# A helical minibinder against a bacterial KilA-N domain protein

The starting design was a three-helix minibinder of 63 residues, set against a bacterial KilA-N domain-containing protein.

Target sequence: MLEFEDIVQRAAETTPQKIRQKTKRALPGQQQFSFIEHQIHGSVIPQRPRDGYVNATRLCKTAGKFFNNYHQNKQTKDYLVALFTDTGIPVSGLVQIIKGGNDKLEQGTWVHPQVAIHLAQWLSPEFAVQVTKWIFEWMSGNVEGYMPVHVRRYIKNRAKIPPNHFSMLNEIYLNFLAPLEYYGIVPPDRIMPDISTGRMFSEFLRKKGINPTDFPTYDHEFVDGSRPTVYARLYPLKYLEEFRDYFNHVWLPQKASTYLQRKFPKAVPYLDQIAALPEPTTKNKRIS

Starting binder: MTREELKEETFKVFDEALTEMEYLLDKDPRAGKQALYNAANEYRTLKEHDFTLEEFKAWRRSR

Co-folded model of the target and the binder:
């Protein structure tokens, strides 16, 4: 007994072997993706891909001006009130101060895309043209390298999955983690219900005379370094509808609340939103 | 969930992970390493809720 406790305690205290990544980890109250990095006058001006916010501190520094001078201007205050009235976003959300962190690109004052355009007009005509172009490109989806975390997780392993098989982990990324990411909730790779759902689905298949240990496996790689590569099952594609039915009608309504309360309590308030996603209607089935 | 229900579920899942680890460590080094990390992950969950290993040992003995 003492030997097993020592093994587990040492393993729990040891940092899991990490895959090296250049992307930032998520921080409280902020979604952490790789920044869109704009170049102007030899400086890097970062923009958040998810919401388009721009680092105004770095923008102003590059222009030889100070954000506080812009922010104290009466015309600026009037603009922020008008934008709040239009968007419903309070001034504290339109202008966000980020302190700390390991990356200098992240530190500073971050502003809403429309505030960035308005600020850039105050800076100079050159900055106005450039920042407006950045915001337009961001809105149109023409920014290279942006990708939601659940999509990165899915694509990391997709080439290992033959066309006639599916990955339970990939199904969980798309059907469980993607809705959470909509609300800014990105659990680390070590927090996934794949073991719980895998055990239960395997038991379901065994009752039907199907032995999942006979299925092939692949090496599933994670993206954030919090979980080592695992042996994952390749399920024959003919069981995909049964897995989705099981997940949506058994695991999600019966186990998801307990799972999140235990593993990731901050996601619990969003569970009803995930479970309440509308059923598809029959209007897409209409025949002439 | 009540605190007692959380404890029961947390200990049950940790016990299952430990049992799988104990079975696999000597039979399949790659699967055993995976099971070890899974058990360590469940131990982390136990600690995050302020449960102790001693409480778990007592719970396990009563089963």
């Amino acid at each position: 007994m003492l030997e097993f406790e020592d093994i587990v305690q040492r393993a729990a205290e040891t940092t899991p072997q990490k895959i090296r990544q250049k992307t930032k980890r998520a921080l409280p109250g902020q979604q952490q993706f790789s920044f869109i990095e704009h170049q102007i006058h030899g400086s890097v001006i970062p923009q958040r891909p998810r919401d388009g916010y721009v680092n105004a501190t770095r923008l102003c520094k590059t222009a030889g001006k100070f954000f506080n001078n812009y922010h104290q201007n009466k015309q600026t205050k009037d603009y922020l009130v008008a934008l709040f009235t239009d968007t419903g976003i309070p001034v504290s959300g339109l202008v966000q101060i980020i302190k700390g962190g390991n990356d200098k690109l992240e530190q500073g004052t971050w502003v809403h895309p429309q505030v960035a355009i308005h600020l850039a007009q105050w800076l100079s005509p050159e900055f106005a043209v450039q920042v407006t172009k950045w915001i337009f490109e961001w809105m149109s989806g023409n920014v290279e390298g942006y990708m939601p975390v659940h999509v990165r997780r899915y694509i990391k392993n997709r080439a290992k999955i033959p066309p006639n098989h599916f990955s339970m982990l990939n199904e969980i990324y798309l059907n469980f983690l993607a809705p959470l990411e909509y609300y800014g909730i990105v659990p680390p790779d070590r927090i996934m219900p794949d073991i719980s759902t895998g055990r239960m689905f395997s038991e379901f298949l065994r009752k039907k005379g199907i032995n999942p240990t006979d299925f092939p496996t692949y090496d599933h790689e994670f993206v954030d370094g919090s979980r080592p590569t695992v042996y994952a099952r390749l399920y024959p594609l003919k069981y995909l509808e049964e897995f989705r039915d099981y997940f949506n009608h058994v695991w999600l309504p019966q186990k998801a609340s307990t799972y999140l309360q235990r593993k990731f309590p901050k996601a619990v308030p969003y569970l009803d939103q995930i479970a309440a996603l509308p059923e598809p209607t029959t209007k897409n089935k209409r025949i002439s | 969930m009540t605190r007692e229900e959380l404890k029961e579920e947390t200990f049950k899942v940790f016990d299952e992970a430990l049992t799988e680890m104990e079975y696999l460590l000597d039979k399949d080094p790659r699967a055993g390493k995976q099971a070890l990390y899974n058990a360590a992950n469940e131990y982390r969950t136990l600690k995050e809720h302020d449960f102790t290993l001693e409480e778990f040992k007592a719970w396990r003995r009563s089963r």

The binder's second helix made most of the contacts, reaching from the target's N-terminal helix (I7, V8, A11, A12) to its basic R190, R262 and K263. The first helix met target F4, V8, R199 and R262, and the third touched target E5.

All structures and binding effects here were computed, not observed. Each variant was compared with the parent sequence, the best design up to that point. Residues belong to the binder unless marked as the target's.

## E9→K/A40→G/L53→G

Carrying E9→K/A40→G/L53→G, the binder was predicted to bind less well than the parent sequence. K9 still lay against target T258, but G40 gave up alanine's packing on target A11 and A12, and G53 lost target E5. The pose shifted. Glycine removes packing surface and loosens helices, and either effect may have contributed.

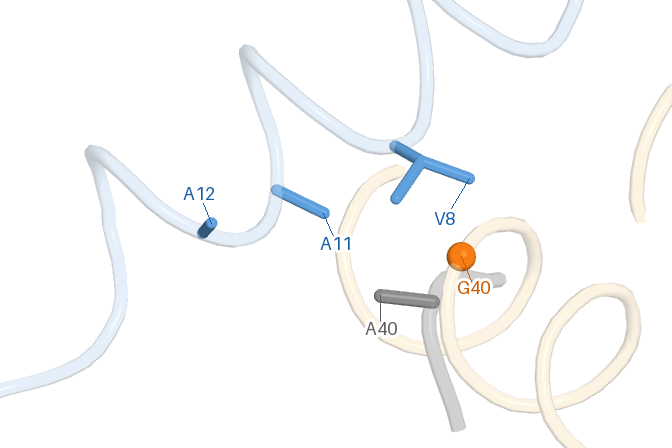
A40→G near target V8, A11 and A12, with the old side chain gray, the new one orange and the target's residues blue. Each close-up shows one of several predicted models, with close polar atoms joined by dashes; some don't hold up in repeat predictions, and the text doesn't count them.

## A40→G/N41→D/R44→D

On this prediction, A40→G/N41→D/R44→D would make binding stronger. R44 had sat close to the like-charged target R190. In a shifted pose, D44 lay along target T15, P16 and Q17 and hydrogen-bonded to the Q17 backbone. D41 traded a backbone hydrogen bond to target R190 for salt bridges with target R190 and K263, while G40 only grazed the surface.

Replacing repulsion with attraction plausibly helped, though no mutation was tested alone. This variant became the parent sequence.

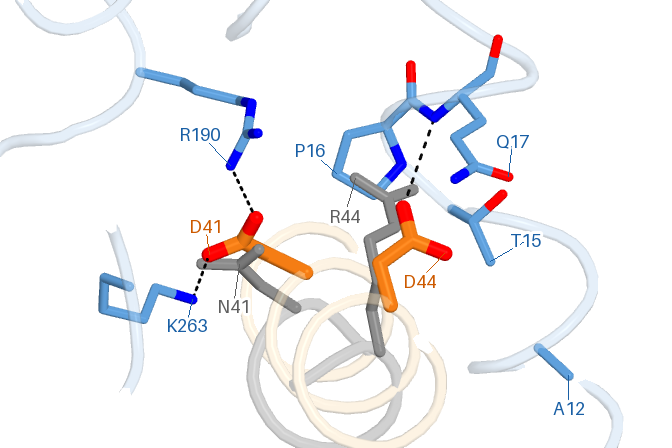
R44→D and N41→D with target T15, P16, Q17, R190 and K263.

## E16→K/D41→N/L53→I

In mutant E16→K/D41→N/L53→I, modelled binding was greatly diminished. K16 lost the salt bridge to target R199. N41, similar in shape to aspartate but neutral, exchanged its salt bridges for a hydrogen bond to the target R190 backbone. I53 touched target V8 as leucine had, so the lost charge pairs were the likelier cause.

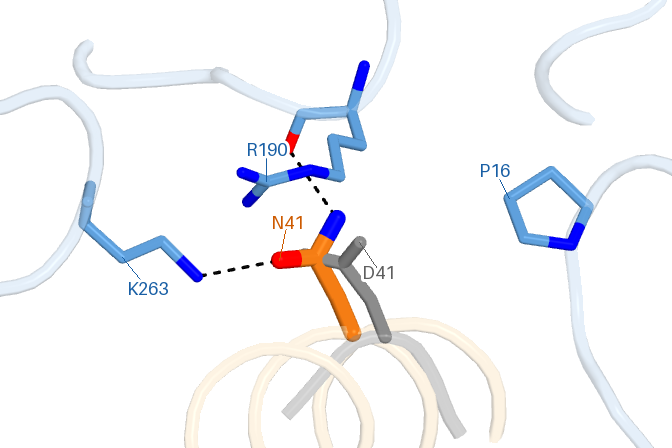
D41→N beside target P16, R190 and K263.

## E22→H/G40→A/E42→D

Applying E22→H/G40→A/E42→D yielded a much looser predicted binder. H22 moved from target I7 to target M1. The shorter D42 still paired with target K263 but no longer with target R262. A40 packed on target A11, while Y37 and D41 lost target P16, suggesting that even a methyl group might hold the helix away.

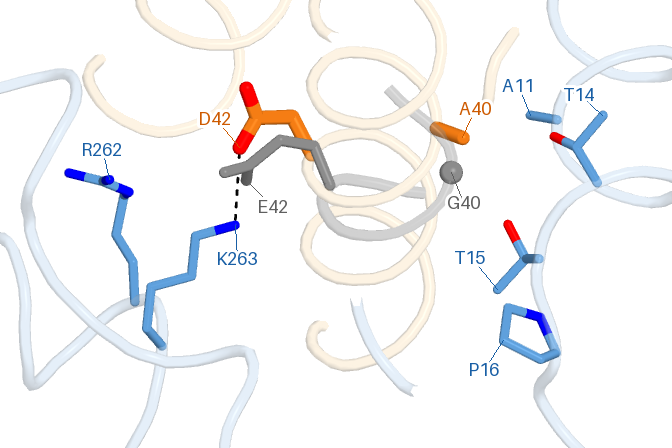
G40→A and E42→D with target A11, P16, R262 and K263.

## M1→F/Y37→F/E42→K

The predicted verdict on M1→F/Y37→F/E42→K was a large setback. No reliable pose emerged, so the new contacts could not be read. In the parent sequence, M1 lay on target T258 and Q261, Y37 hydrogen-bonded to the target S226 backbone, and E42 paired with target R262 and K263. A lysine facing that basic pair would be expected to repel it.

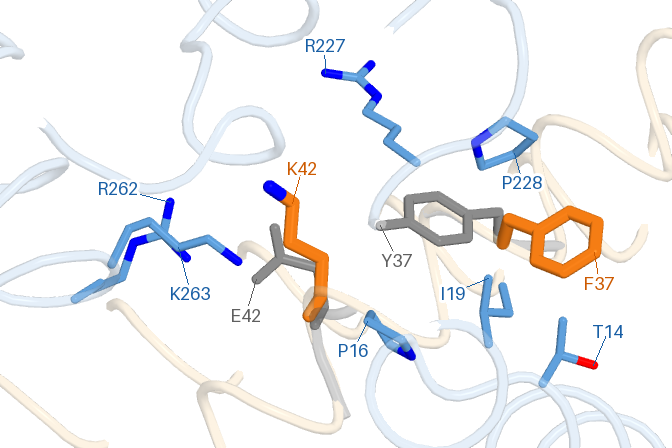
Y37→F and E42→K, laid onto the parent sequence's pose, near target P16, P228, R262 and K263.

## L18→A/E22→S/R30→S

The L18→A/E22→S/R30→S variant was expected to bind less strongly. L18 and E22 had both rested on target I7, which their small replacements scarcely reached. S30 lost arginine's salt bridge to target D219 and its packing on target Y231, and Q34 also let go of that tyrosine. Shortening the side chains apparently thinned two separate patches.

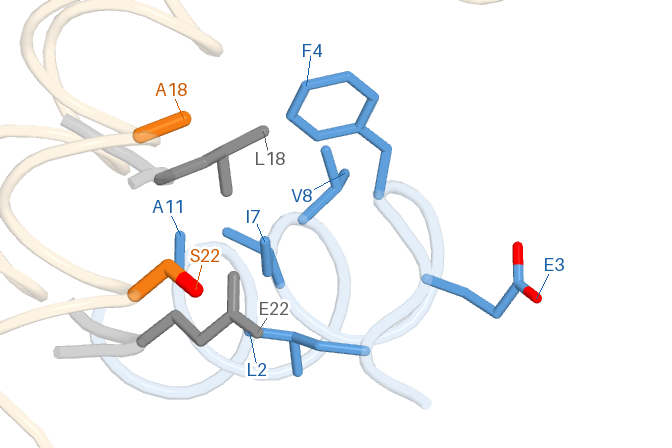
L18→A and E22→S near target L2, F4 and I7.

## L25→F/D41→G/F56→L

With L25→F/D41→G/F56→L, the binder was impaired in computed binding. F25 stayed on target R10 and L56 on target F4. G41, however, lost the packing on target P16 and the salt bridges to target R190 and K263, again suggesting that the carboxylate mattered.

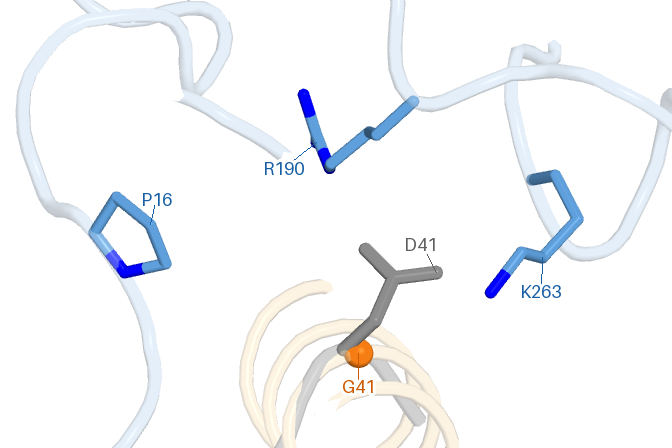
D41→G beside target P16, R190 and K263.

## E42→Q/D44→Y/K57→F

According to the prediction, E42→Q/D44→Y/K57→F would make binding much weaker. Q42 reached target R262 and K263 with neutral hydrogen bonds in place of salt bridges. Y44 packed on target P16 and R190 but lost the bond to the target Q17 backbone. F57 added contact with target V8 while forfeiting a salt bridge to target E5. The aromatic packing seemingly could not repay these polar losses.

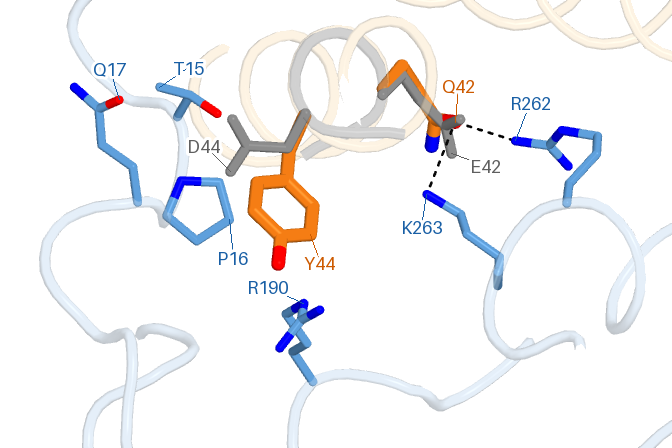
D44→Y and E42→Q with target P16, Q17, R190, R262 and K263.

## E22→D/E42→D/K47→Y

Mutant E22→D/E42→D/K47→Y showed diminished predicted binding. D22 kept target I7 but sat near the like-charged target E3, and D42 again missed target R262. Y47, like the lysine before it, only brushed target Q17. Aspartate keeps glutamate's charge but is one carbon shorter, and that reach appeared to matter.

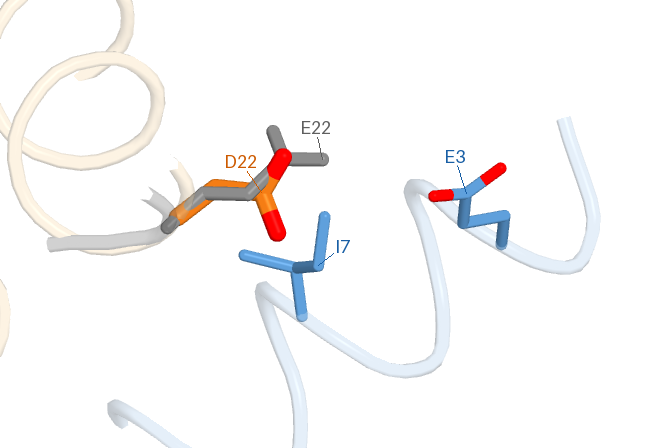
E22→D near target E3 and I7.

## M1→W/L18→M/H49→N

Introducing M1→W/L18→M/H49→N gave a far looser binder in the model. W1 stayed on target T258 and Q261 but lost the backbone hydrogen bond to the latter. M18 moved from target I7 to target F4 and V8. N49 kept histidine's bond to the target R262 backbone without its packing. Elsewhere, E16 lost target R199 and Y37 lost target P16, so the damage may have been distributed.

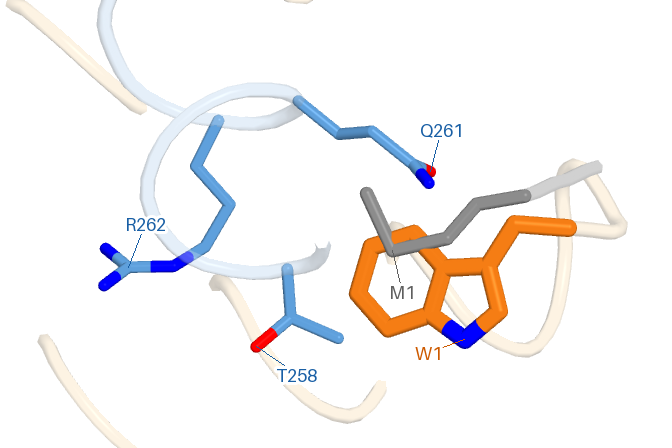
M1→W against target T258, Q261 and R262.

## N38→R/D41→G/F56→M

In summary, N38→R/D41→G/F56→M was a large predicted setback. R38 still packed on target I195 but brought positive charge close to target R227, and G41 again gave up its salt bridges. M56 retained target F4. Y37 also lost target S226 and R227, consistent with an unfavorable charge disturbing the contacts along that loop.

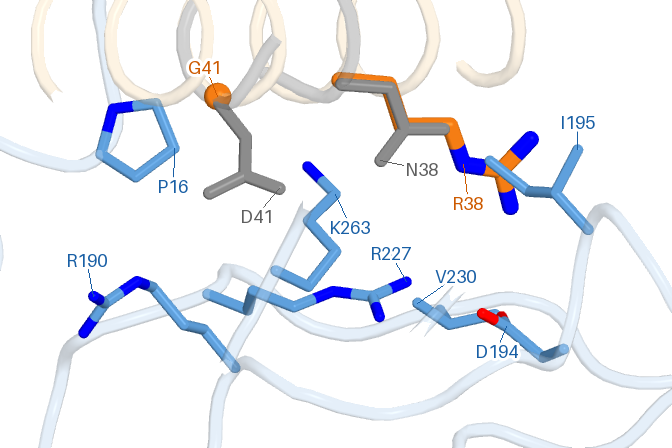
D41→G and N38→R with target R190, I195, R227 and K263.

## V13→L/Y37→T/F56→L

The V13→L/Y37→T/F56→L variant was predicted to bind less tightly. L13 and L56 kept their partners, target R262 and F4. Tyrosine 37 had spanned target P16, I19, R227 and P228 and bonded to the target S226 backbone, whereas threonine reached only target P228. Losing that span was the most plausible cost.

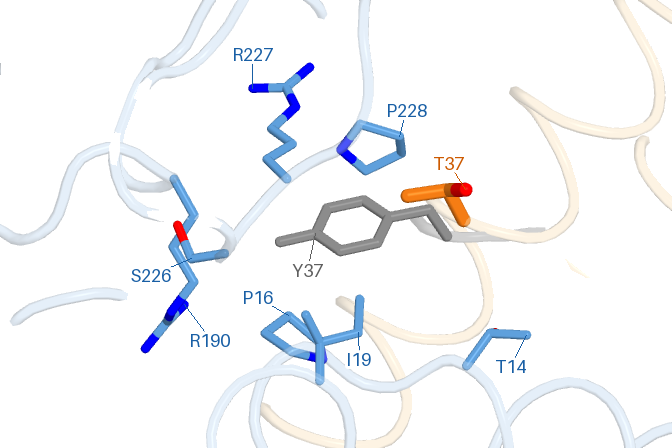
Y37→T among target P16, I19, S226, R227 and P228.

## E9→F/L25→A/A39→L

Carrying E9→F/L25→A/A39→L, the binder was severely impaired in modelled binding. F9 lay on target T258 and R262 as glutamate had, and A25 lost target R10. The larger L39 packed on target A11, while L18, M21 and E22 all left target I7. Added bulk may have displaced the first helix from that patch.

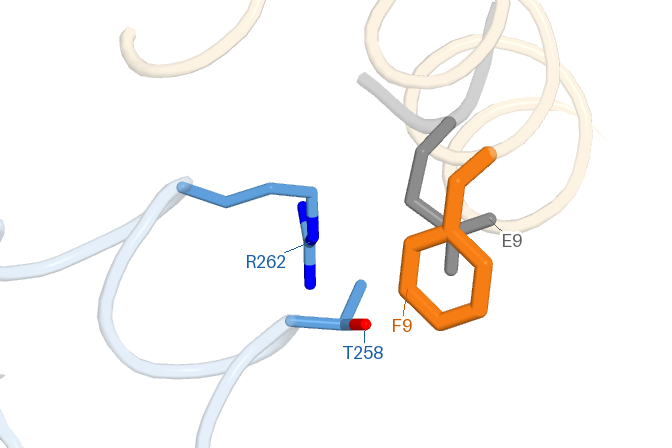
E9→F beside target T258 and R262.

## T10→N/L18→V/M21→A

On this prediction, T10→N/L18→V/M21→A would strengthen binding. Threonine 10 had hardly reached target R262, whereas N10 packed against it and made a hydrogen bond. V18 touched target F4, I7 and V8, where leucine had met only I7. A21 largely withdrew from target I7, and F14 regained target V8.

The smaller side chains may have let the helices nest better, though the new hydrogen bond could equally explain the gain. This variant became the parent sequence.

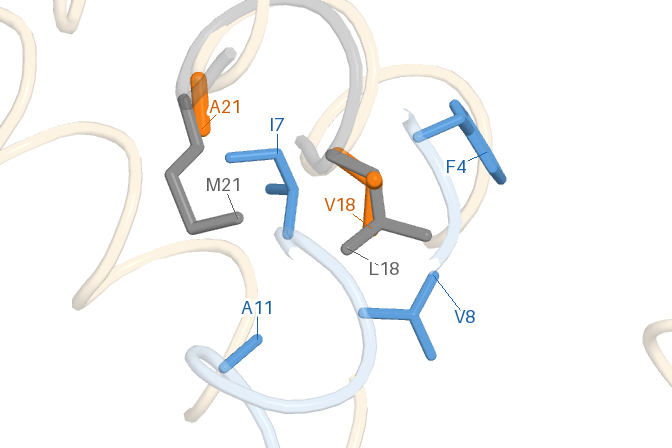
L18→V and M21→A with target F4, I7, V8 and A11.

## Y37→F/D41→S/T45→V

In mutant Y37→F/D41→S/T45→V, computed binding was sharply diminished. Each position kept its packing but lost its polar partners: the target S226 backbone for F37, target R190 and K263 for S41, and target K263 for V45. Shape alone appeared insufficient here.

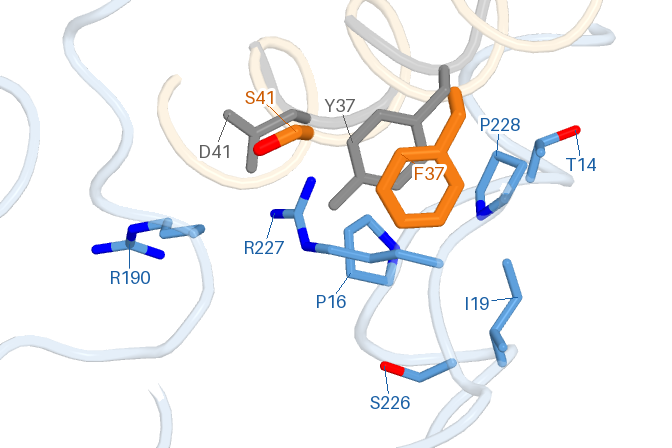
Y37→F and D41→S with target P16, R190, S226 and P228.

## E16→K/R30→H/L36→V

Applied to the parent sequence, E16→K/R30→H/L36→V yielded a looser predicted binder. K16 replaced the salt bridge to target R199 with a like-charge approach, a likely penalty. H30 preserved the hydrogen bond and packing with target Y231. V36 added target I7 to its contacts with target R10 and A11, but V18 lost target I7 and V8.

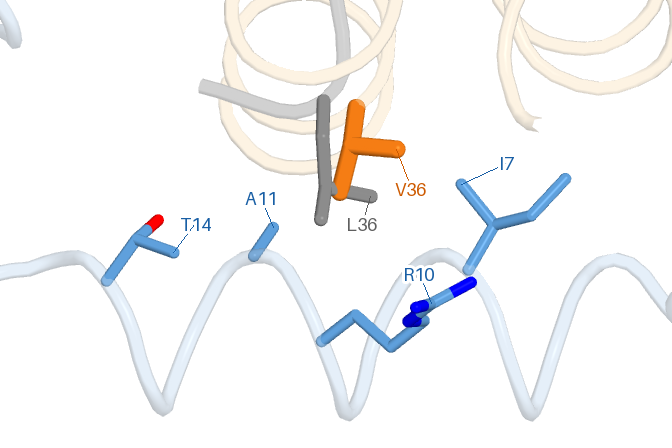
L36→V near target I7, R10 and A11.

## What the target wants from a binder

The best design carried T10→N/L18→V/M21→A/A40→G/N41→D/R44→D. Its interface was confidently modelled, and it was predicted to bind far better than the starting design.

Final binder: MTREELKEENFKVFDEAVTEAEYLLDKDPRAGKQALYNAGDEYDTLKEHDFTLEEFKAWRRSR

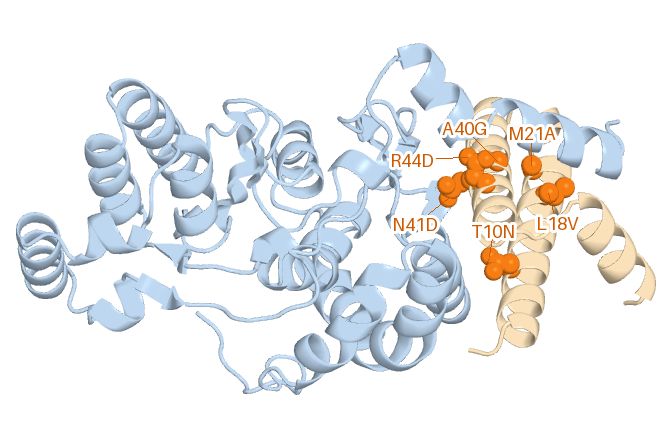
The final complex, with the target pale blue, the binder pale orange and side chains that differ from the start as orange spheres.

Because mutations came in groups, the preferences at single positions remain inferences. Above all, the predictions favored acids facing the target's basic residues: D41 for target R190 and K263, the longer E42 for target R262 and K263, and E16 for target R199. Every variant that replaced one of these fared worse.

They also favored side chains that both pack and hydrogen-bond: Y37 at the target's S226–P228 loop, D44 along target T15–Q17, N10 and H49 at target R262, and T45 at target K263. Against the target's F4, I7, V8 and A11, compact V18 and A21 were preferred, with F14, L36 and F56 completing the hydrophobic patch. G40 was favored only in company with D41 and D44.

The predictions argued against positive charge at binder positions 16, 38, 42 and 44, against added bulk at 1 and 39, and against trading salt bridges or hydrogen bonds for packing alone.